# Fitting a helical minibinder to ribosome-binding factor A

A phenylalanine projects from a strand of bacterial ribosome-binding factor A, and in the starting design, side chains from two helices of a 63-residue minibinder gathered around its ring. All structures and outcomes here were computed rather than measured, with each swap judged by how its predicted interface scored.

Target sequence: METTRQNKISRLIQKELSEIFLLQTKAMNGVLVSVSAVRISPDMSIARVYLSVFPSEKSQEIVKNINDNMKSIRFELGTRVRHQLRIIPELKFFVDDSLDYVERIDELLKK

Starting binder: SQYAKDLVRQRRKVISLARELRDAIMSGASLEEIDSVADRLTNHSNIYTMMTKFVLQLLRENQ

Computed backbone of the complex, before any changes:
């Protein structure tokens, strides 16, 4: 259950992380990383960040590397939002597969 | 190609969100709910735009 405050914080984190990853994408030739969603815990201690990686075959490798660099990414996020959030949640990054389940159902039904 | 499959998947996300936004408006959902769906639609549309530009860049570099 997400409150209005949780939604505002999630949108802020999504916006700022999207900009951070855009800069990293330019440094990582051949890969585009985008933020599909951010879900913040009720106590605001953890933000679950769902990433779309293009090409998608690199998703697991890239998301693992991003998680390995979480502290650096969290620090950069903090510098961008320090006037809006006093406590920056810990970040956990996941591959976004939200539509894969729906597509599998659609494929089964078409046949 | 994987690029083509990824583009199709992202396009489906955008279409699904556009329908969700229409349904929310037509059903009289709260402005908060409509705003949330509109933000998601905007985000995934921007991702689709970035993916198409990225593919064009790759094609140019391989010509």
């Amino acid at each position: 259950m997400e409150t209005t405050r949780q939604n505002k914080i999630s949108r802020l984190i999504q916006k700022e992380l999207s900009e951070i990853f855009l800069l990293q994408t330019k440094a990582m030739n051949g890969v585009l990383v985008s933020v599909s969603a951010v879900r913040i815990s009720p106590d605001m201690s953890i933000a679950r960040v769902y990433l779309s990686v293009f090409p998608s075959e690199k998703s697991q490798e890239i998301v693992k590397n991003i998680n390995d660099n979480m502290k650096s990414i969290r620090f950069e996020l903090g510098t961008r939002v320090r006037h809006q959030l006093r406590i920056i949640p810990e970040l956990k990054f996941f591959v976004d597969d939200s539509l894969d389940y729906v597509e599998r159902i659609d494929e089964l039904l078409k046949k | 190609s994987q690029y083509a499959k990824d583009l199709v998947r992202q396009r489906r996300k955008v279409i699904s969100l556009a329908r969700e936004l229409r349904d929310a408006i037509m059903s009289g959902a709260s402005l908060e709910e409509i705003d949330s769906v509109a933000d998601r639609l905007t985000n995934h549309s921007n991702i689709y735009t970035m993916m198409t530009k990225f593919v064009l860049q790759l094609l140019r570099e391989n010509q």

Each mutant was made from and compared with the reference, the best design up to that point. Residues belong to the binder unless marked as the target's, which matters because both chains have an F54.

## 1. M51Q

M51, on helix 2, lay against that phenylalanine, target F54. The mutant far outperformed the start in silico and became the reference. Q51 kept the contact and added target L32, while Y3 gained a hydrogen bond to the target's G30 backbone, L7 met target F54, and Q2 met target P55. Glutamine may have let both helices settle more closely around the ring.

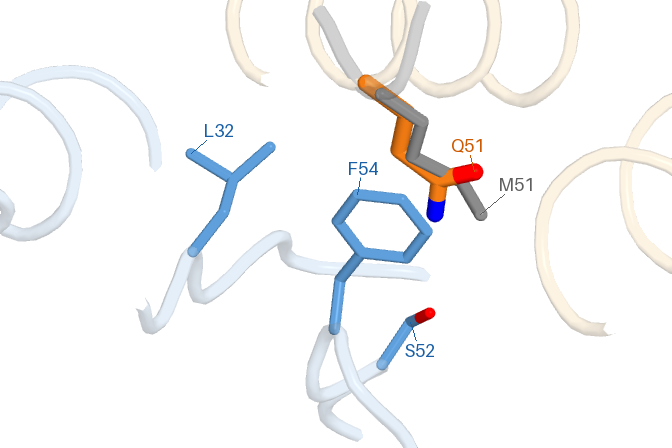
M51Q beside target L32, S52 and F54, with the old side chain gray, the new one orange and target residues blue. Here and below, any dashes link polar atoms that lie close in one sampled model; the text counts only contacts that most of the models share.

## 2. K13L

In the reference, K13 of helix 1 rested on target L99. Leucine was predicted to be helpful and was kept. It touched target S98, L99 and V102, a largely nonpolar helical patch that probably suited a hydrocarbon better than a charge.

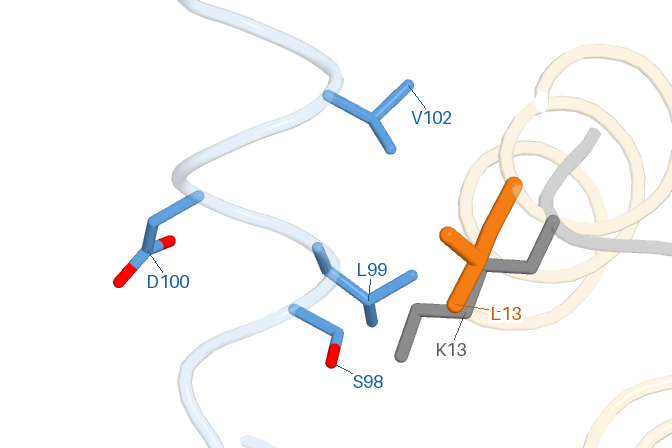
K13L with target S98, L99, D100 and V102.

## 3. M50Q

M50, on helix 2, contacted target L22. The swap was predicted to be harmless but offered no gain, so methionine stayed. Q50 hydrogen-bonded to target S34 instead, perhaps an even trade for the nonpolar contact.

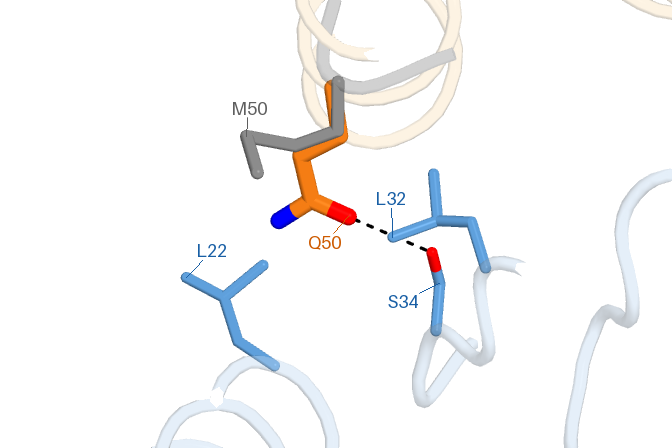
M50Q near target L22, L32 and S34.

## 4. S16F+N43T

S16 of helix 1 grazed target V102. N43 of helix 2 leaned on target S36 and hydrogen-bonded to the target's Q14 and its V35 and S36 backbone. The pair was superior by the score, and both swaps were carried forward. F16 covered target Y101 and V102, while T43 retained only the packing on target S36. New hydrophobic burial plausibly outweighed the lost bonds, although neither swap was tested alone.

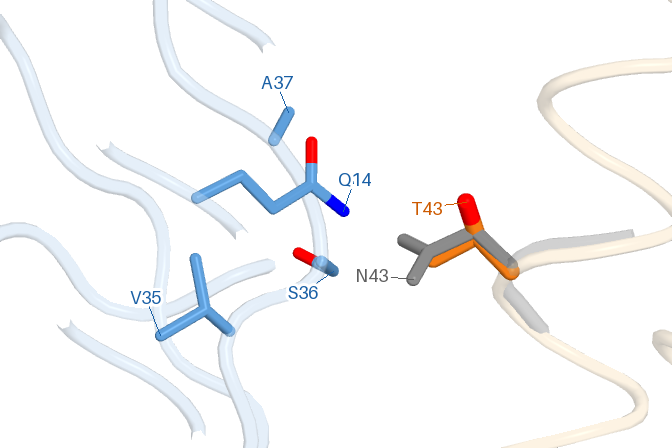
N43T with target Q14, V35, S36 and A37.

## 5. F54I

The binder's F54, on helix 2, nestled among target T25, G30, V31, L32 and F54. Isoleucine underperformed in silico and was dropped. It reached only target G30 and F54, suggesting that a smaller, branched side chain could not span the surface the ring had covered.

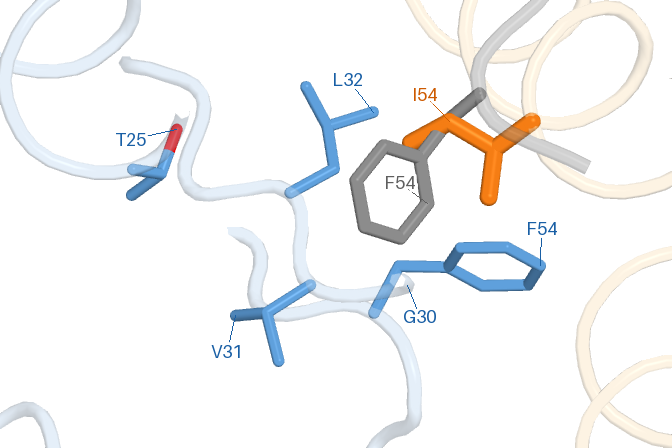
Binder F54I among target T25, G30, V31, L32 and F54.

## 6. Q10K

Q10, on helix 1, only brushed target S52 and L99. Lysine was inferior by the score. It made glancing contact with target S52 and D96, while R9 lost its hydrogen bond to target S56 and M50 left target L22. The cost may therefore have been indirect.

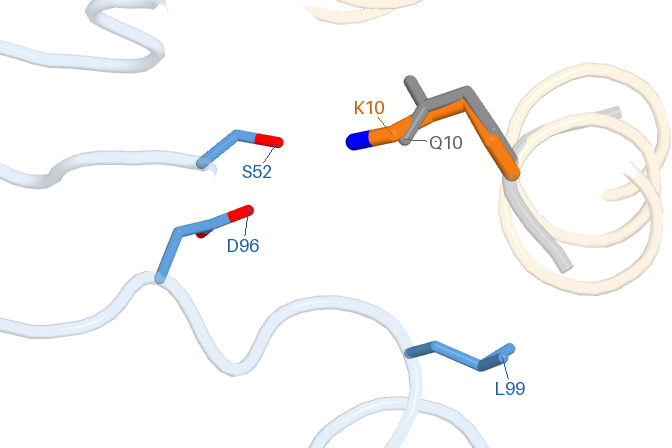
Q10K near target S52, D96 and L99.

## 7. D6F

D6, on helix 1, sat against target F54 and S56, hydrogen-bonding to that serine's backbone and side chain. The swap was predicted to be very harmful. F6 touched the target from F54 through E57, but the wider contact apparently could not replace the hydrogen bonds.

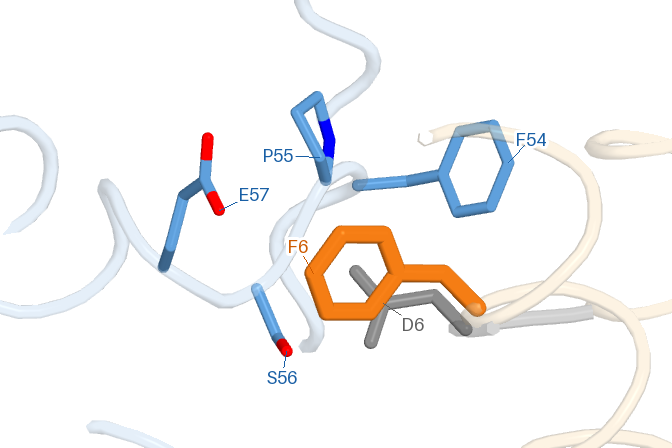
D6F against target F54, P55, S56 and E57.

## 8. D6Y

Tyrosine replaced the same aspartate, the hydrogen-bonding partner of target S56. This mutant greatly underperformed the reference in silico. Y6 could not be placed reliably, so no contacts explain the result, though a bulky ring may simply fit poorly here.

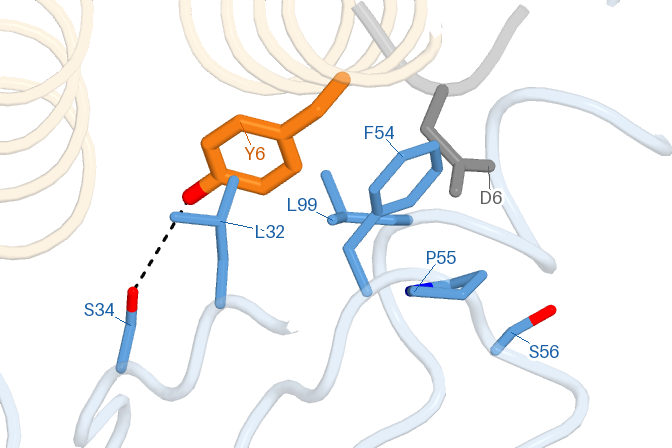
D6Y with target L32, S34, F54, P55, S56 and L99.

## 9. Y3E+Q51L

Y3, early in helix 1, lay on target F54 and P55 and hydrogen-bonded to the target's G30 backbone; Q51 touched target L32 and F54. The combination was far inferior by the score. E3 made no lasting contact and L7 slipped off target F54, whereas L51 kept glutamine's partners. Losing tyrosine is a plausible cause, but a return to a nonpolar residue at position 51 may also have hurt.

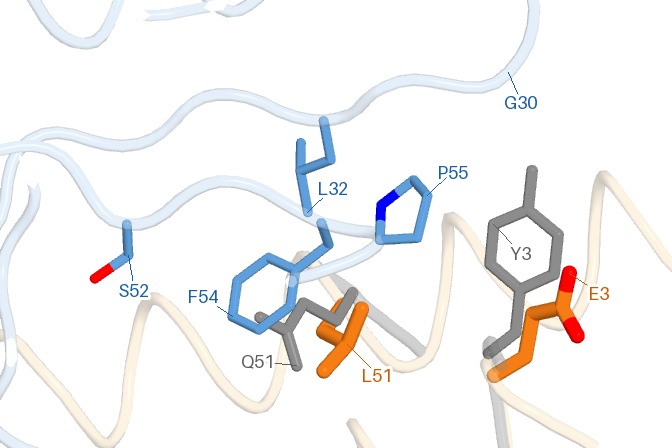
Y3E+Q51L around target G30, L32, S52, F54 and P55.

## 10. D6S+M50F

D6 touched target F54 and bonded to target S56, and M50 rested on target L22. Together, the swaps were predicted to be strongly harmful. S6 preserved the hydrogen bonds, F50 merely skimmed target L32, and R9 stopped packing against target E103. The missing negative charge, a poorly seated ring, or both could have been responsible.

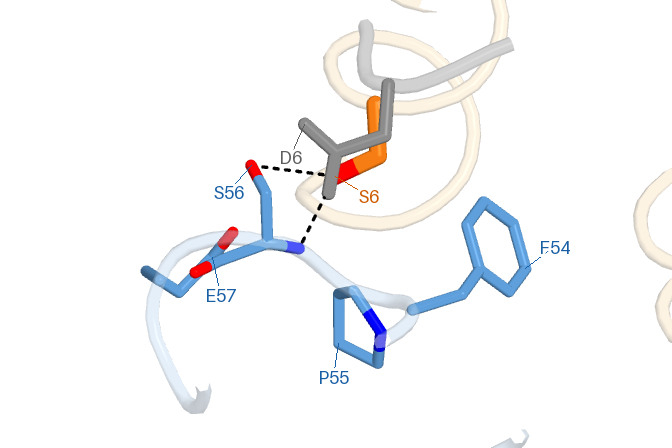
D6S beside target F54, P55, S56 and E57.

## 11. Q2N+E32V

Q2, at the start of helix 1, touched and hydrogen-bonded to target E57, while E32 of helix 2 met target M1. The mutant scored about level with the reference, which stayed. N2 kept glutamine's interactions and V32 had no stable partner, suggesting that the contact with target M1 mattered little.

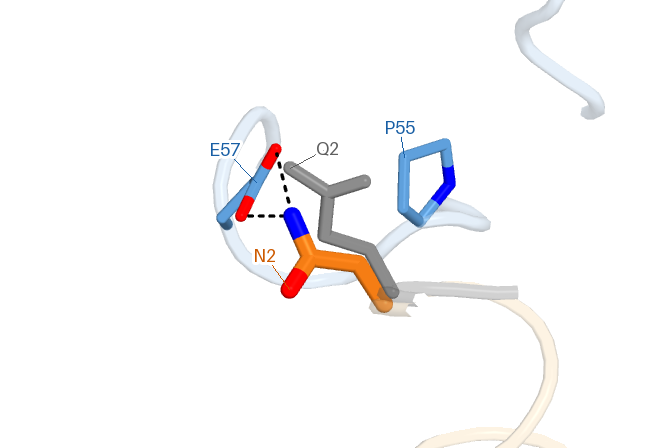
Q2N near target P55 and E57.

## 12. Q10Y

Q10, in light contact with target S52 and L99, was changed to tyrosine. The mutant underperformed in silico. Y10 hydrogen-bonded to target S52 and pressed on target L99, but D39 lost its salt bridge to target R11. Accommodating the ring may have shifted the binder, though the contacts do not settle the cause.

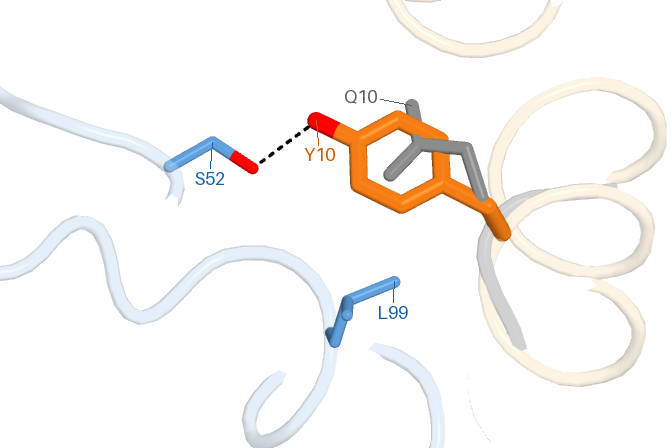
Q10Y with target S52 and L99.

## 13. L13V+H44M

L13 lay on target S98 and L99, and H44 of helix 2 grazed target S36, D96 and S98. This pair was predicted to be harmful. V13 touched target S98, L99 and V102, M44 rested on target S36, and F16 gained target I105. These contacts do not explain the decline, and neither swap can be blamed alone.

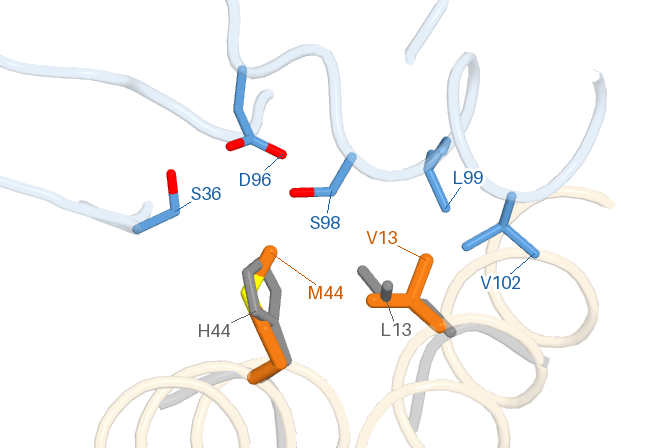
L13V+H44M with target S36, D96, S98, L99 and V102.

## 14. Q2L

Leucine replaced Q2, which lay against target E57 and hydrogen-bonded to it. The swap was predicted to be harmless, and the reference stood. L2 kept the packing without the bond, and the salt bridge from D39 to target R11 disappeared, so neither interaction seemed essential.

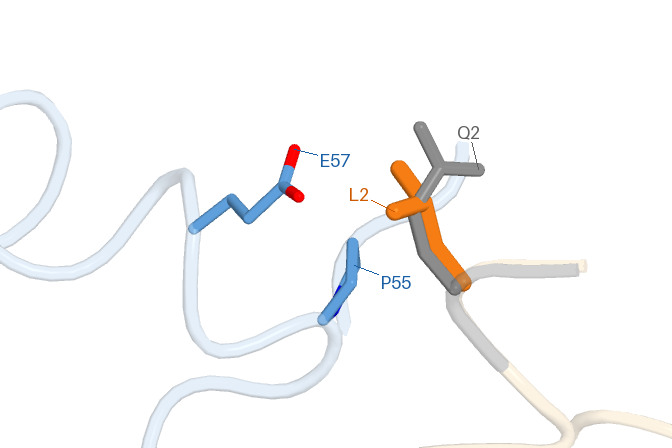
Q2L beside target P55 and E57.

## 15. Y3W+I47L

Y3 bonded to the target's G30 backbone and covered target F54 and P55; I47, on helix 2, spanned target S34 and S36. The mutant was far inferior by the score. W3 retained the packing but not the hydrogen bond, and L47 reached only target S34. Even these conservative swaps may have spoiled a precise fit, though their effects cannot be separated.

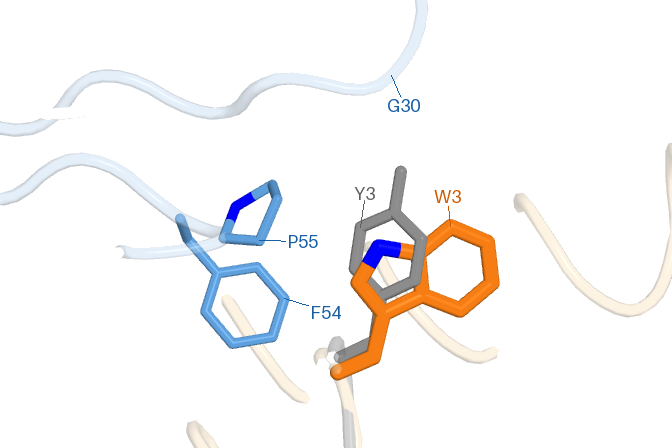
Y3W against target G30, F54 and P55.

## 16. T52V

T52, on helix 2, had no persistent contact with the target. Valine performed about the same in silico and was not adopted. It found no partner either, as might be expected for a similarly shaped residue outside the interface.

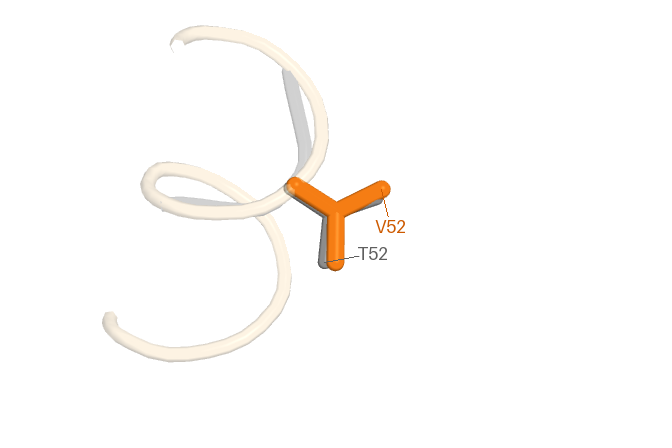
T52V, with no target residue close enough to draw.

## The best design and what the target favors

The best design was mutant 4, which carried K13L+S16F+N43T+M51Q. It far outperformed the start in silico, and its interface was predicted with confidence.

Final binder: SQYAKDLVRQRRLVIFLARELRDAIMSGASLEEIDSVADRLTTHSNIYTMQTKFVLQLLRENQ

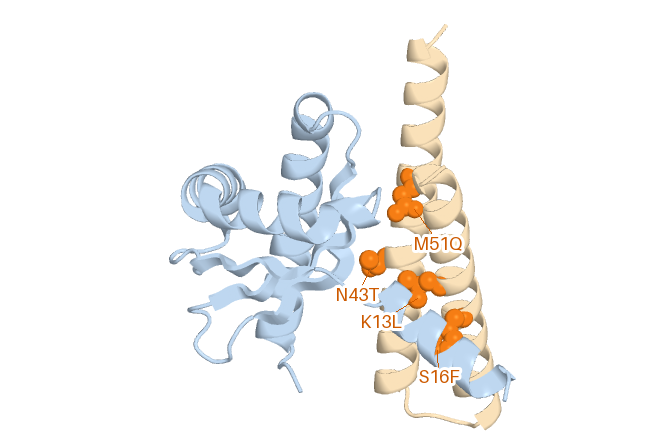
The final complex, with the target pale blue, the binder pale orange and side chains that differ from the start as orange spheres.

The predictions favored a binder that surrounds target F54 with Y3, D6, L7, Q51, F54 and V55. Within that cluster, they preferred glutamine to methionine at position 51, an aromatic ring to isoleucine at 54, and a compact, hydrogen-bonding aspartate at 6. Tyrosine at 3 appeared valuable for combining packing with a bond to the target's backbone, although it was only changed in pairs.

Along the target's helix from S98 to V102, the predictions favored nonpolar side chains: leucine at 13 and, tested together with T43, phenylalanine at 16. T43 and I47 covered the target's strand at S34 and S36. Salt bridges linked R9 to target D100 and E103, and D35 and D39 to target R11, but those binder residues were never swapped.

Positions 2, 32 and 52 tolerated the changes tried, and position 50 accepted glutamine. The predictions argued against bulky rings at 6, lysine or tyrosine at 10, and lysine at 13, even where a larger side chain touched more of the target.